Side-chain preferences of a nanobody designed against the Laroyevirus head-to-tail stopper

A surface that mixes acids, bases, hydroxyls and hydrocarbon poses a hard chemical problem, because a binder must cover the nonpolar parts without depriving the polar ones of partners. The site considered here, on the head-to-tail stopper of Laroyevirus, is such a surface. Its strands carry charged and hydrophobic side chains, and its loops add serines, an isoleucine and a methionine.

The target sequence is: MIRVDFDVISSMVGPDIPPQRLPHAPRVGDEIELAASGDVFTVKTVTWMLPETIHDEAWVMVRLI

The starting binder, a nanobody of 122 residues, is: QVQLVESGGGLVQAGASLRLSCAASGSGVDVDLALFGWYRQAPGKQRELVAAIVSGGTRGNYADSVKGRFTISRDRAKNMVYLQMNSLKPEDTAVYYCNFLDDDDYGSYESWGQGTQVTVSS

Predicted complex (target, then binder):
């Protein structure tokens, strides 16, 4: 499982999207639907965040539009 | 680059409908992963996002205050973005701006229209 954090580029009036643990990182162009609101976002960028030490886990920042 | 021109604003009574149009032109307007948005600004308030739609997408996202009443849409063939505004309220009175955003980790481009006034009388 990979930690994935989300950042909505055009801060729509919608919920903050909490970090998720996913089997794979999303890919650019994927659509992500929020079940509660029905809002649909499109993955603009996927950025791997490498920690300072090998003992910490890498994680992914996904920017949505 | 991208030029945006809004139209369709006016004075209406509460409960009425209006349709705003945004004509988009220029190089780069037809990029799939760009974002079109409608923003509004009332006197003395900060500009707020109303609705947004991805250039290559079909579904819009909306501010809570307009969900169920407003619909954003895009006609790629005509390079038009629309905002259908139903059940208008005095609180919807503002200047409405069309916005184009193509922003990623490596660069960003943003363009704004000049705005169109919407006034909803009580």
């Amino acid at each position: 499982m990979i930690r994935v954090d989300f950042d909505v580029i055009s801060s729509m009036v919608g919920p903050d999207i909490p970090p998720q643990r996913l089997p794979h990182a999303p890919r650019v162009g994927d659509e992500i639907e929020l079940a509660a609101s029905g809002d649909v976002f499109t993955v603009k960028t996927v950025t791997w965040m490498l920690p300072e030490t090998i003992h910490d886990e890498a994680w992914v920042m996904v920017r949505l539009i | 680059q991208v030029q945006l021109v809004e139209s369709g604003g006016g004075l209406v009574q509460a409960g009425a409908s209006l349709r705003l149009s945004c004509a988009a032109s220029g190089s780069g307007v037809d990029v799939d992963l760009a974002l079109f948005g409608w923003y509004r600004q009332a006197p003395g308030k900060q500009r707020e996002l109303v609705a947004a739609i991805v250039s290559g997408g079909t579904r819009g996202n909306y501010a809570d205050s307009v969900k169920g009443r407003f619909t954003i849409s895009r006609d790629r063939a005509k390079n038009m973005v629309y905002l259908q505004m139903n059940s208008l309220k005095p609180e919807d009175t503002a200047v409405y701006y069309c916005n184009f955003l193509d922003d990623d980790d490596y660069g960003s481009y943003e363009s704004w229209g000049q705005g169109t006034q919407v006034t909803v009388s009580s």

Residues are numbered sequentially along each chain, not by an antibody convention. All structures and binding effects described here are computed, and none is an experimental finding.

In the starting complex, binder R59 and K67 form salt bridges with target E33 and D39, respectively. In CDR3, D102 pairs with target K44, and D103 and D105 with target R63. Binder L49 rests on target M12, and binder V54 on target I65. Each variant is made from, and compared with, the best design so far, called the baseline, and its edits are carried forward only if it scores above that design.

A34V is predicted to be harmful. The CDR1 alanine only grazes target K44 and I65, and with valine the binder cannot be placed reliably. Such light contacts do not explain the loss.

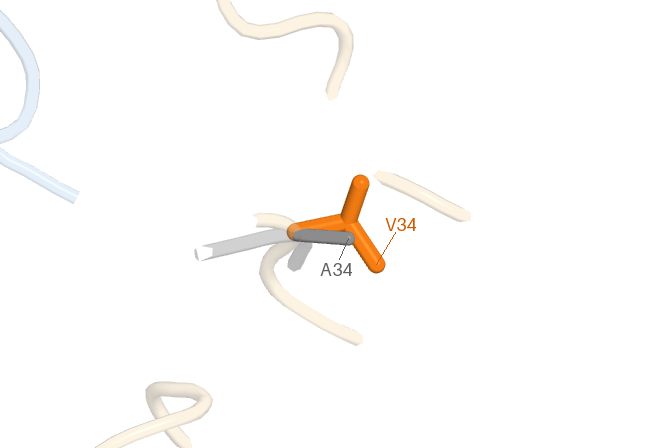
A34V overlaid on the baseline pose, with the old side chain gray and the new one orange; target residues, otherwise blue, are too distant to be drawn. In every panel, a dashed line is a polar contact in that particular model; the discussion ignores those that don't recur across predictions.

A52V+N61I+D103G scores below the baseline. Binder A52 has no persistent contact, but N61 hydrogen-bonds to the backbone of target V40, and D103 lies against target I9 while pairing with R63. The variant has no dependable pose. Removing those polar side chains may be responsible, though no single edit can be blamed.

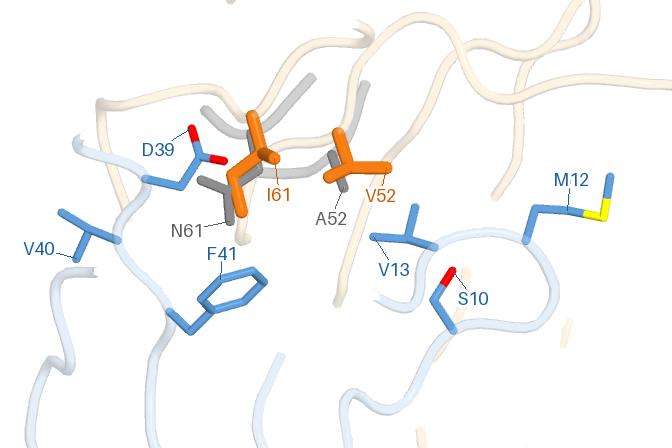
N61I and A52V, with target S10, M12, V13, D39, V40 and F41.

L33V+L35I is disfavored by the calculation. In CDR1, L33 lies against target K44 and forms a backbone hydrogen bond to it, while L35 brushes target S10 and I65. Both replacements branch close to the backbone, which might disturb the loop, and the binding geometry becomes uncertain.

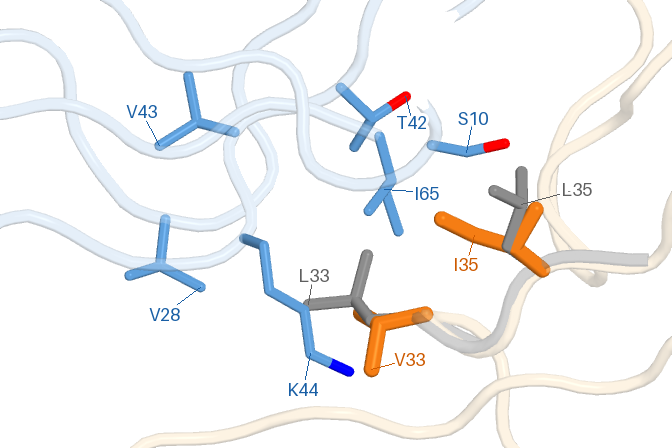
L33V+L35I overlaid on the baseline pose, with target S10, T42, K44 and I65.

L33V alone is also predicted to diminish binding. It suffices to leave the pose unresolved, suggesting that the shorter valine cannot reproduce the fit of leucine beside target K44.

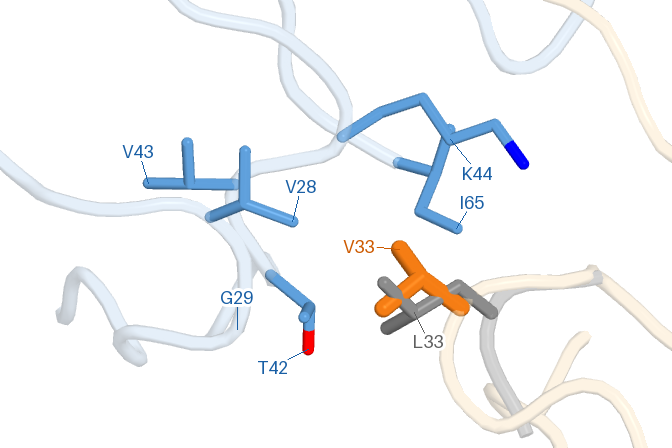
L33V, with target V28, T42, K44 and I65.

With A52F+D104E, the modelled interface deteriorates. Binder A52 makes no lasting contact, and D104 only skims target K44, T45 and R63. A bulky ring at position 52 could crowd the interface, but without a reliable pose or separate edits this is conjecture.

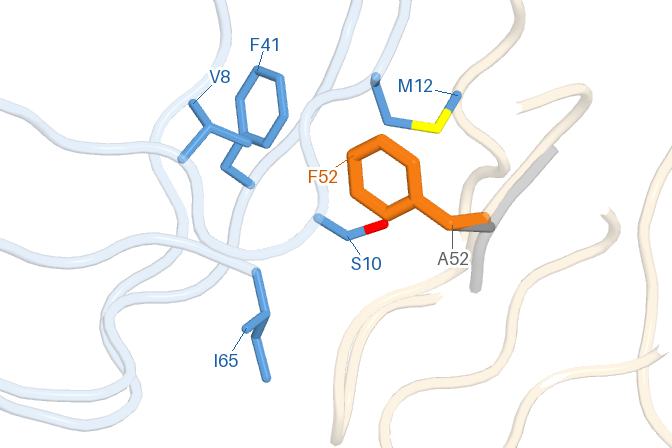
A52F overlaid on the baseline pose, with target V8, S10, M12, F41 and I65.

D104Y is predicted to be harmless, but brings no gain and is not kept. Of the aspartate's marginal contacts, tyrosine retains only that with target R63, so the charge at this CDR3 position appears dispensable.

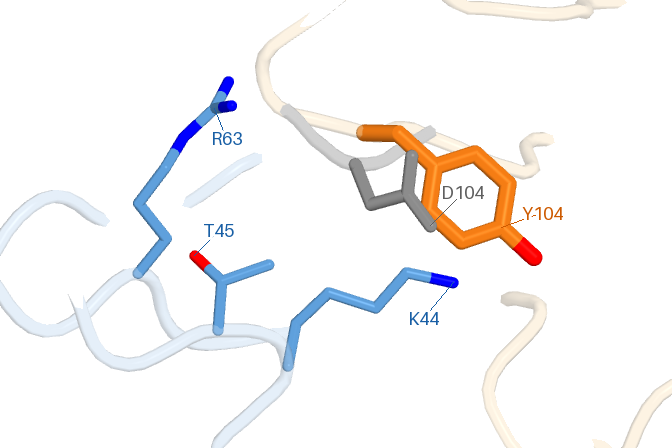
D104Y, with target K44, T45 and R63.

D102L is predicted to be harmful. Leucine cannot replace the aspartate's salt bridge to target K44, and no trustworthy complex emerges. Unlike binder D104, this acid has a definite partner, which probably explains its greater sensitivity.

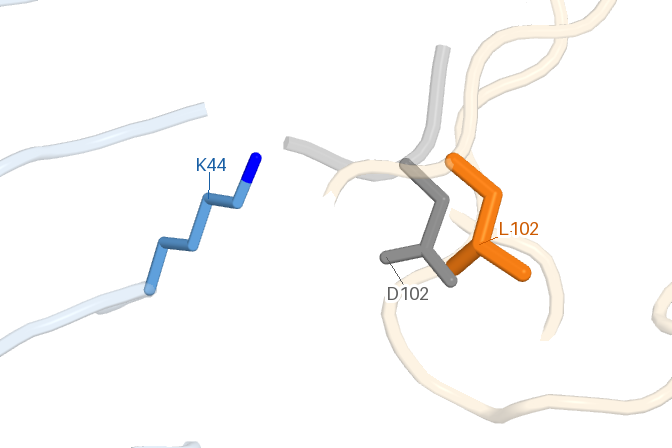
D102L, with target K44.

G57K is predicted to boost binding and enters the baseline. Where the CDR2 glycine has no regular contact, lysine runs along target E31 and T42 and hydrogen-bonds to the backbone of G29. Its long chain and positive tip plausibly suit a patch offering a carbonyl and a nearby acid. Binder V54 also gains contact with target T42, while binder L49 leaves target M12.

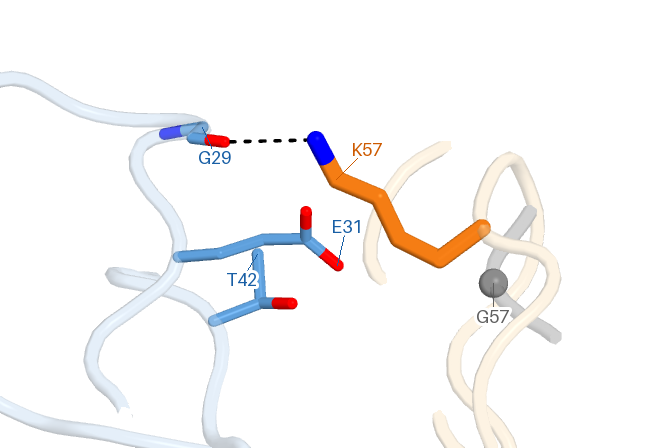
G57K, with target G29, E31 and T42.

N61R+L101F scores above the baseline, and both edits are retained. In CDR2, arginine preserves the asparagine's contact with target D39 and its hydrogen bond to the V40 backbone, and reaches further to lie on F41 and bond to the I65 backbone. In CDR3, leucine meets only target S10, whereas phenylalanine spans I9, S10 and I65. Binder L35 also settles against target I65. Fuller coverage of these hydrophobic residues is a likely benefit, although the share due to each edit is unknown.

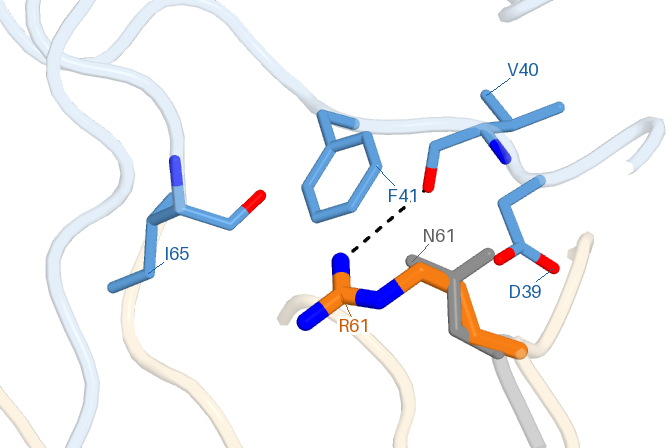
N61R, with target D39, V40, F41 and I65.

G56S is favored by the calculation and is carried forward. Neither residue at this CDR2 position engages the target consistently, though binder F101 now also reaches target S11. Serine may restrain the loop, but its own contacts offer no explanation.

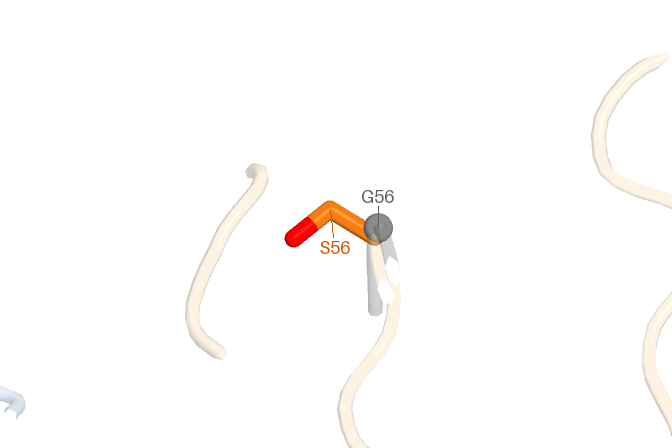
G56S, with no target residue near enough to be drawn.

N99S scores about level with the baseline and is not adopted. The CDR3 asparagine has only a glancing contact with target S11, which the shorter serine gives up at no apparent cost.

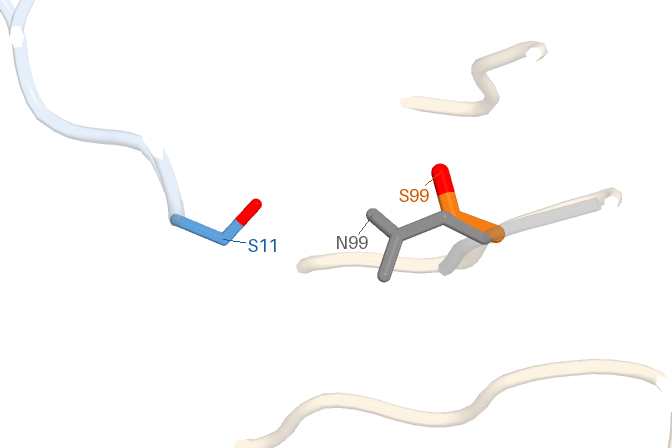
N99S, with target S11.

F101G is predicted to diminish binding greatly. Glycine removes the ring that covers target I9, S10, S11 and I65, and the binder no longer has a well-defined placement. The ring therefore seems to be an anchor, joining the target's loop and strand surfaces.

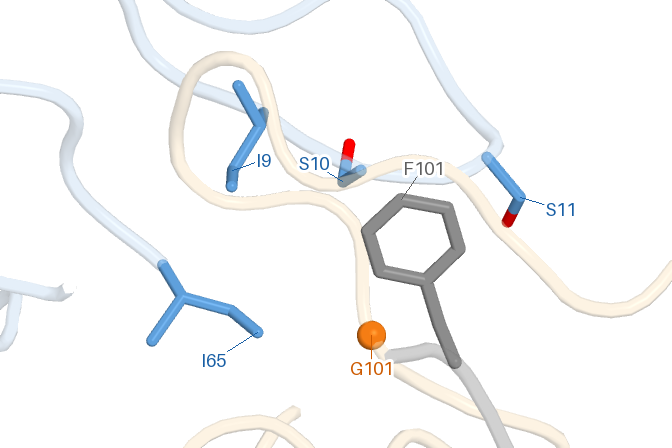
F101G overlaid on the baseline pose, with target I9, S10, S11 and I65.

N99Q is predicted to be neutral, so N99 stays. The longer glutamine hydrogen-bonds to target S11, but binder E110 loses its own bond to that serine. One partner apparently just replaces another.

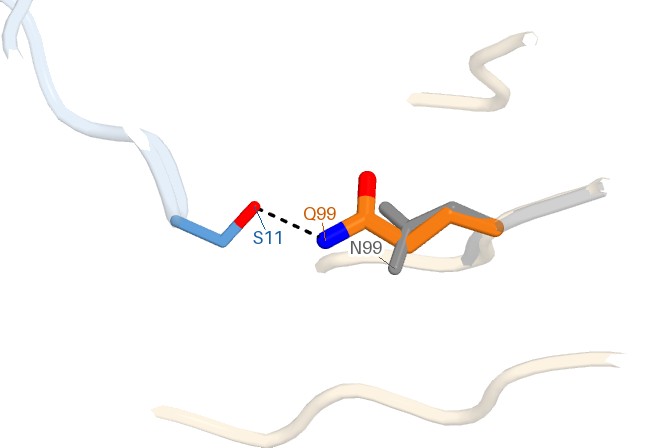
N99Q, with target S11.

With L35F, the modelled interface deteriorates sharply. Leucine sits against target I65, whereas phenylalanine contacts target S10 instead. Binder Y39 loses a hydrogen bond to target S11, binder R61 its bond to the I65 backbone, and binder F101 its contact with S11. Losses so widespread suggest that the ring is too large here and displaces its neighbors.

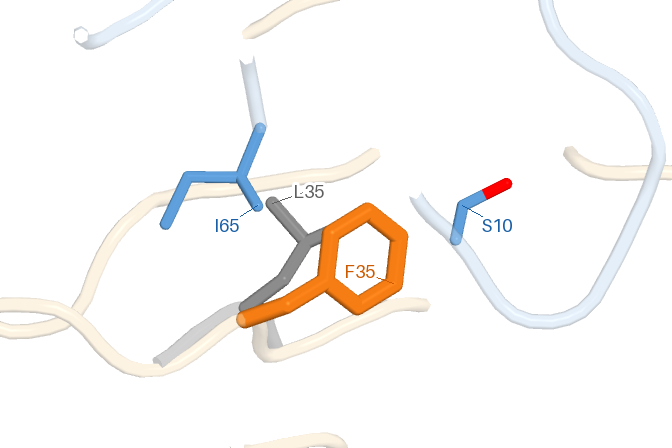
L35F, with target S10 and I65.

L33P scores below the baseline. Binder L33 by now contributes only its backbone hydrogen bond to target K44. Proline keeps this and adds contact with target T42, K44 and I65, while binder R61 recovers a bond to the target V40 backbone that had lapsed. These gains do not explain the result, and the cost may lie in the constraint proline places on CDR1.

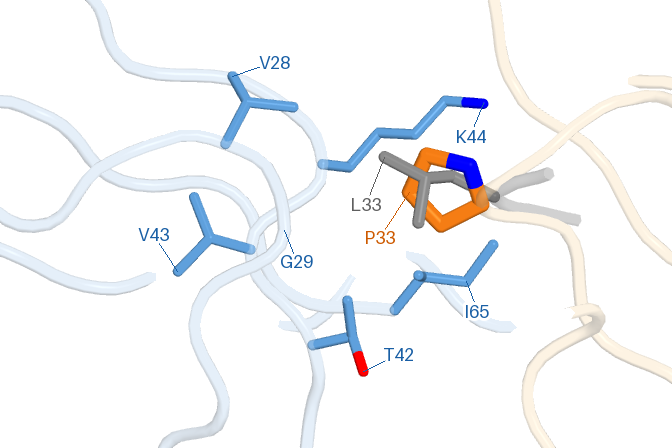
L33P, with target V28, T42, K44 and I65.

V31E+A34V+E110S is predicted to be helpful, and all three edits join the baseline. Binder position 31 has no stable contact before or after, and V34 only grazes target I65. In CDR3, serine keeps the glutamate's hydrogen bond to target S11 without pressing against that residue. Binder L35 gains contact with target S10 and binder R47 with target M12, while binder N99 takes over from Y39 in bonding to S11. A smaller residue at 110 may let this region settle, but no edit is isolated. A34V, disfavored alone in the starting design, is acceptable in this setting.

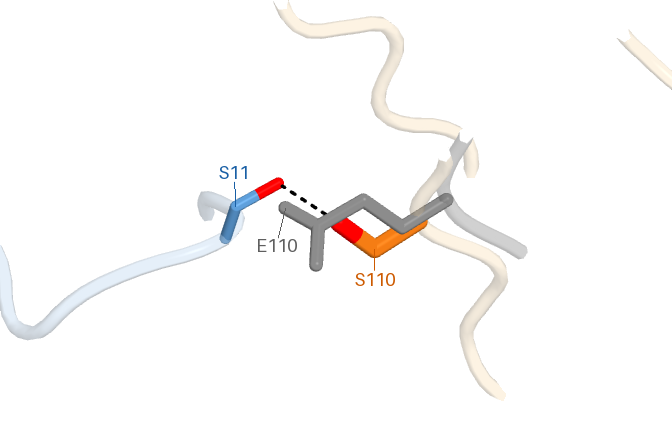
E110S, with target S11.

L33R is strongly disfavored by the calculation. Arginine retains the backbone bond to target K44 and adds contact with V28, T42 and K44. Placing a positive charge beside that lysine and a nonpolar valine may cost more than the extra contact returns.

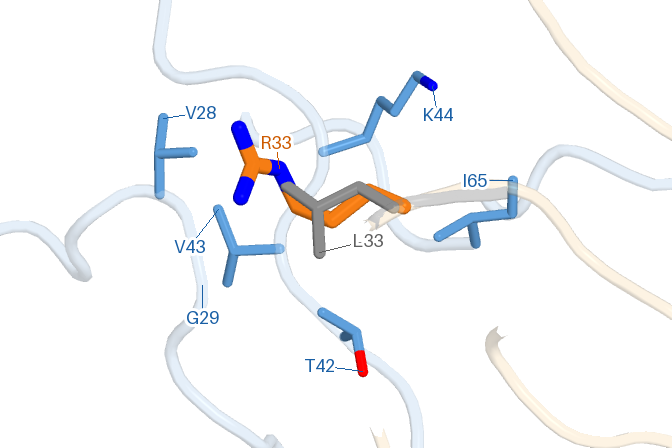
L33R, with target V28, T42, K44 and I65.

L33M+V34Y+F101I scores far below the baseline. Methionine adds contact with target T42, K44 and I65, and tyrosine, like valine, merely skims I65. Isoleucine exchanges the broad coverage of the F101 ring for faint contact with target S11 and M12. The binder shifts, its R61 bonding to the target V40 backbone and its D103 pairing with target K44, but its L35 leaves target S10, and its Y39 and R47 leave target M12. Loss of the ring is a plausible cause, in keeping with F101G, though the other edits may contribute.

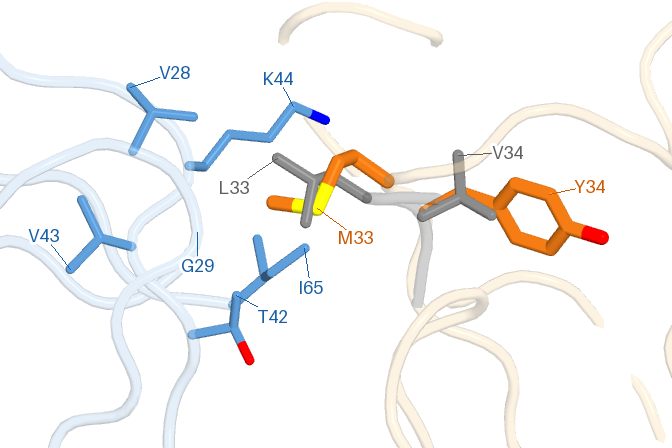
L33M and V34Y, with target V28, T42, K44 and I65.

L33I+L35I+F101Y is predicted to be very harmful. Binder I33 keeps the backbone bond and leans on target K44, and binder R61 again bonds to the V40 backbone. However, position 35 loses target S10, position 101 loses target I65, and binder W112 loses target M12. Each edit is conservative, yet together they appear to spoil a closely matched surface.

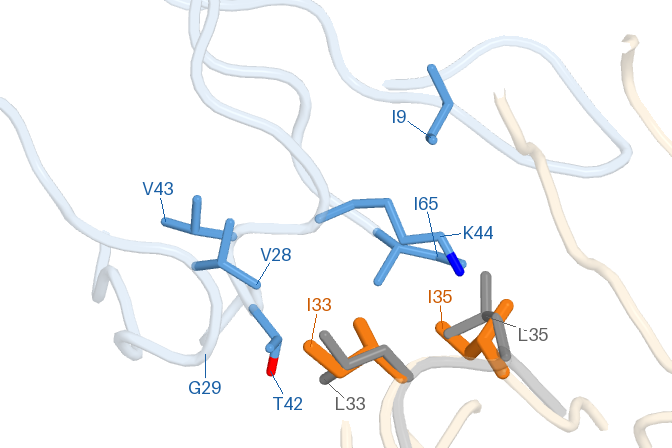
L33I and L35I, with target I9, T42, K44 and I65.

The best design overall carries V31E+A34V+G56S+G57K+N61R+L101F+E110S. It scores far above the starting nanobody, and its interface is predicted with confidence.

Its sequence is: QVQLVESGGGLVQAGASLRLSCAASGSGVDEDLVLFGWYRQAPGKQRELVAAIVSSKTRGRYADSVKGRFTISRDRAKNMVYLQMNSLKPEDTAVYYCNFFDDDDYGSYSSWGQGTQVTVSS

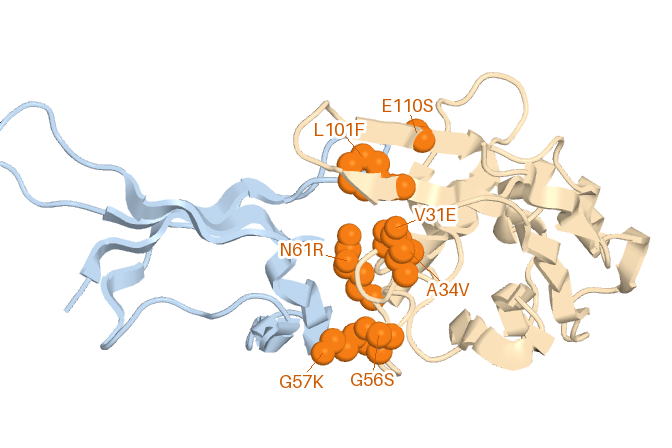
The final complex, with the target pale blue, the binder pale orange and the side chains that differ from the start as orange spheres.

Against this target, the predictions favor a closely fitted nonpolar center, with phenylalanine at binder position 101 covering target I9, S10, S11 and I65, leucine at 35 on S10 and I65, and valine at 54 on T42 and I65. Framework Y39, R47 and W112 meet target M12, and polar side chains at 99 and 110 bond to target S11, with some latitude at 99.

Around this center, they favor complementary charge. Long basic side chains at binder positions 57, 59, 61 and 67 face target E31, E33, D39 and nearby backbone groups, while aspartates at 102 and 103 pair with target K44 and R63. Leucine is preferred at 33, where every variant with a replacement scores lower, even when it adds contact. The changes to avoid are removing the ring at 101, introducing one at 35, giving up the acid at 102 and setting a positive charge at 33 beside target K44.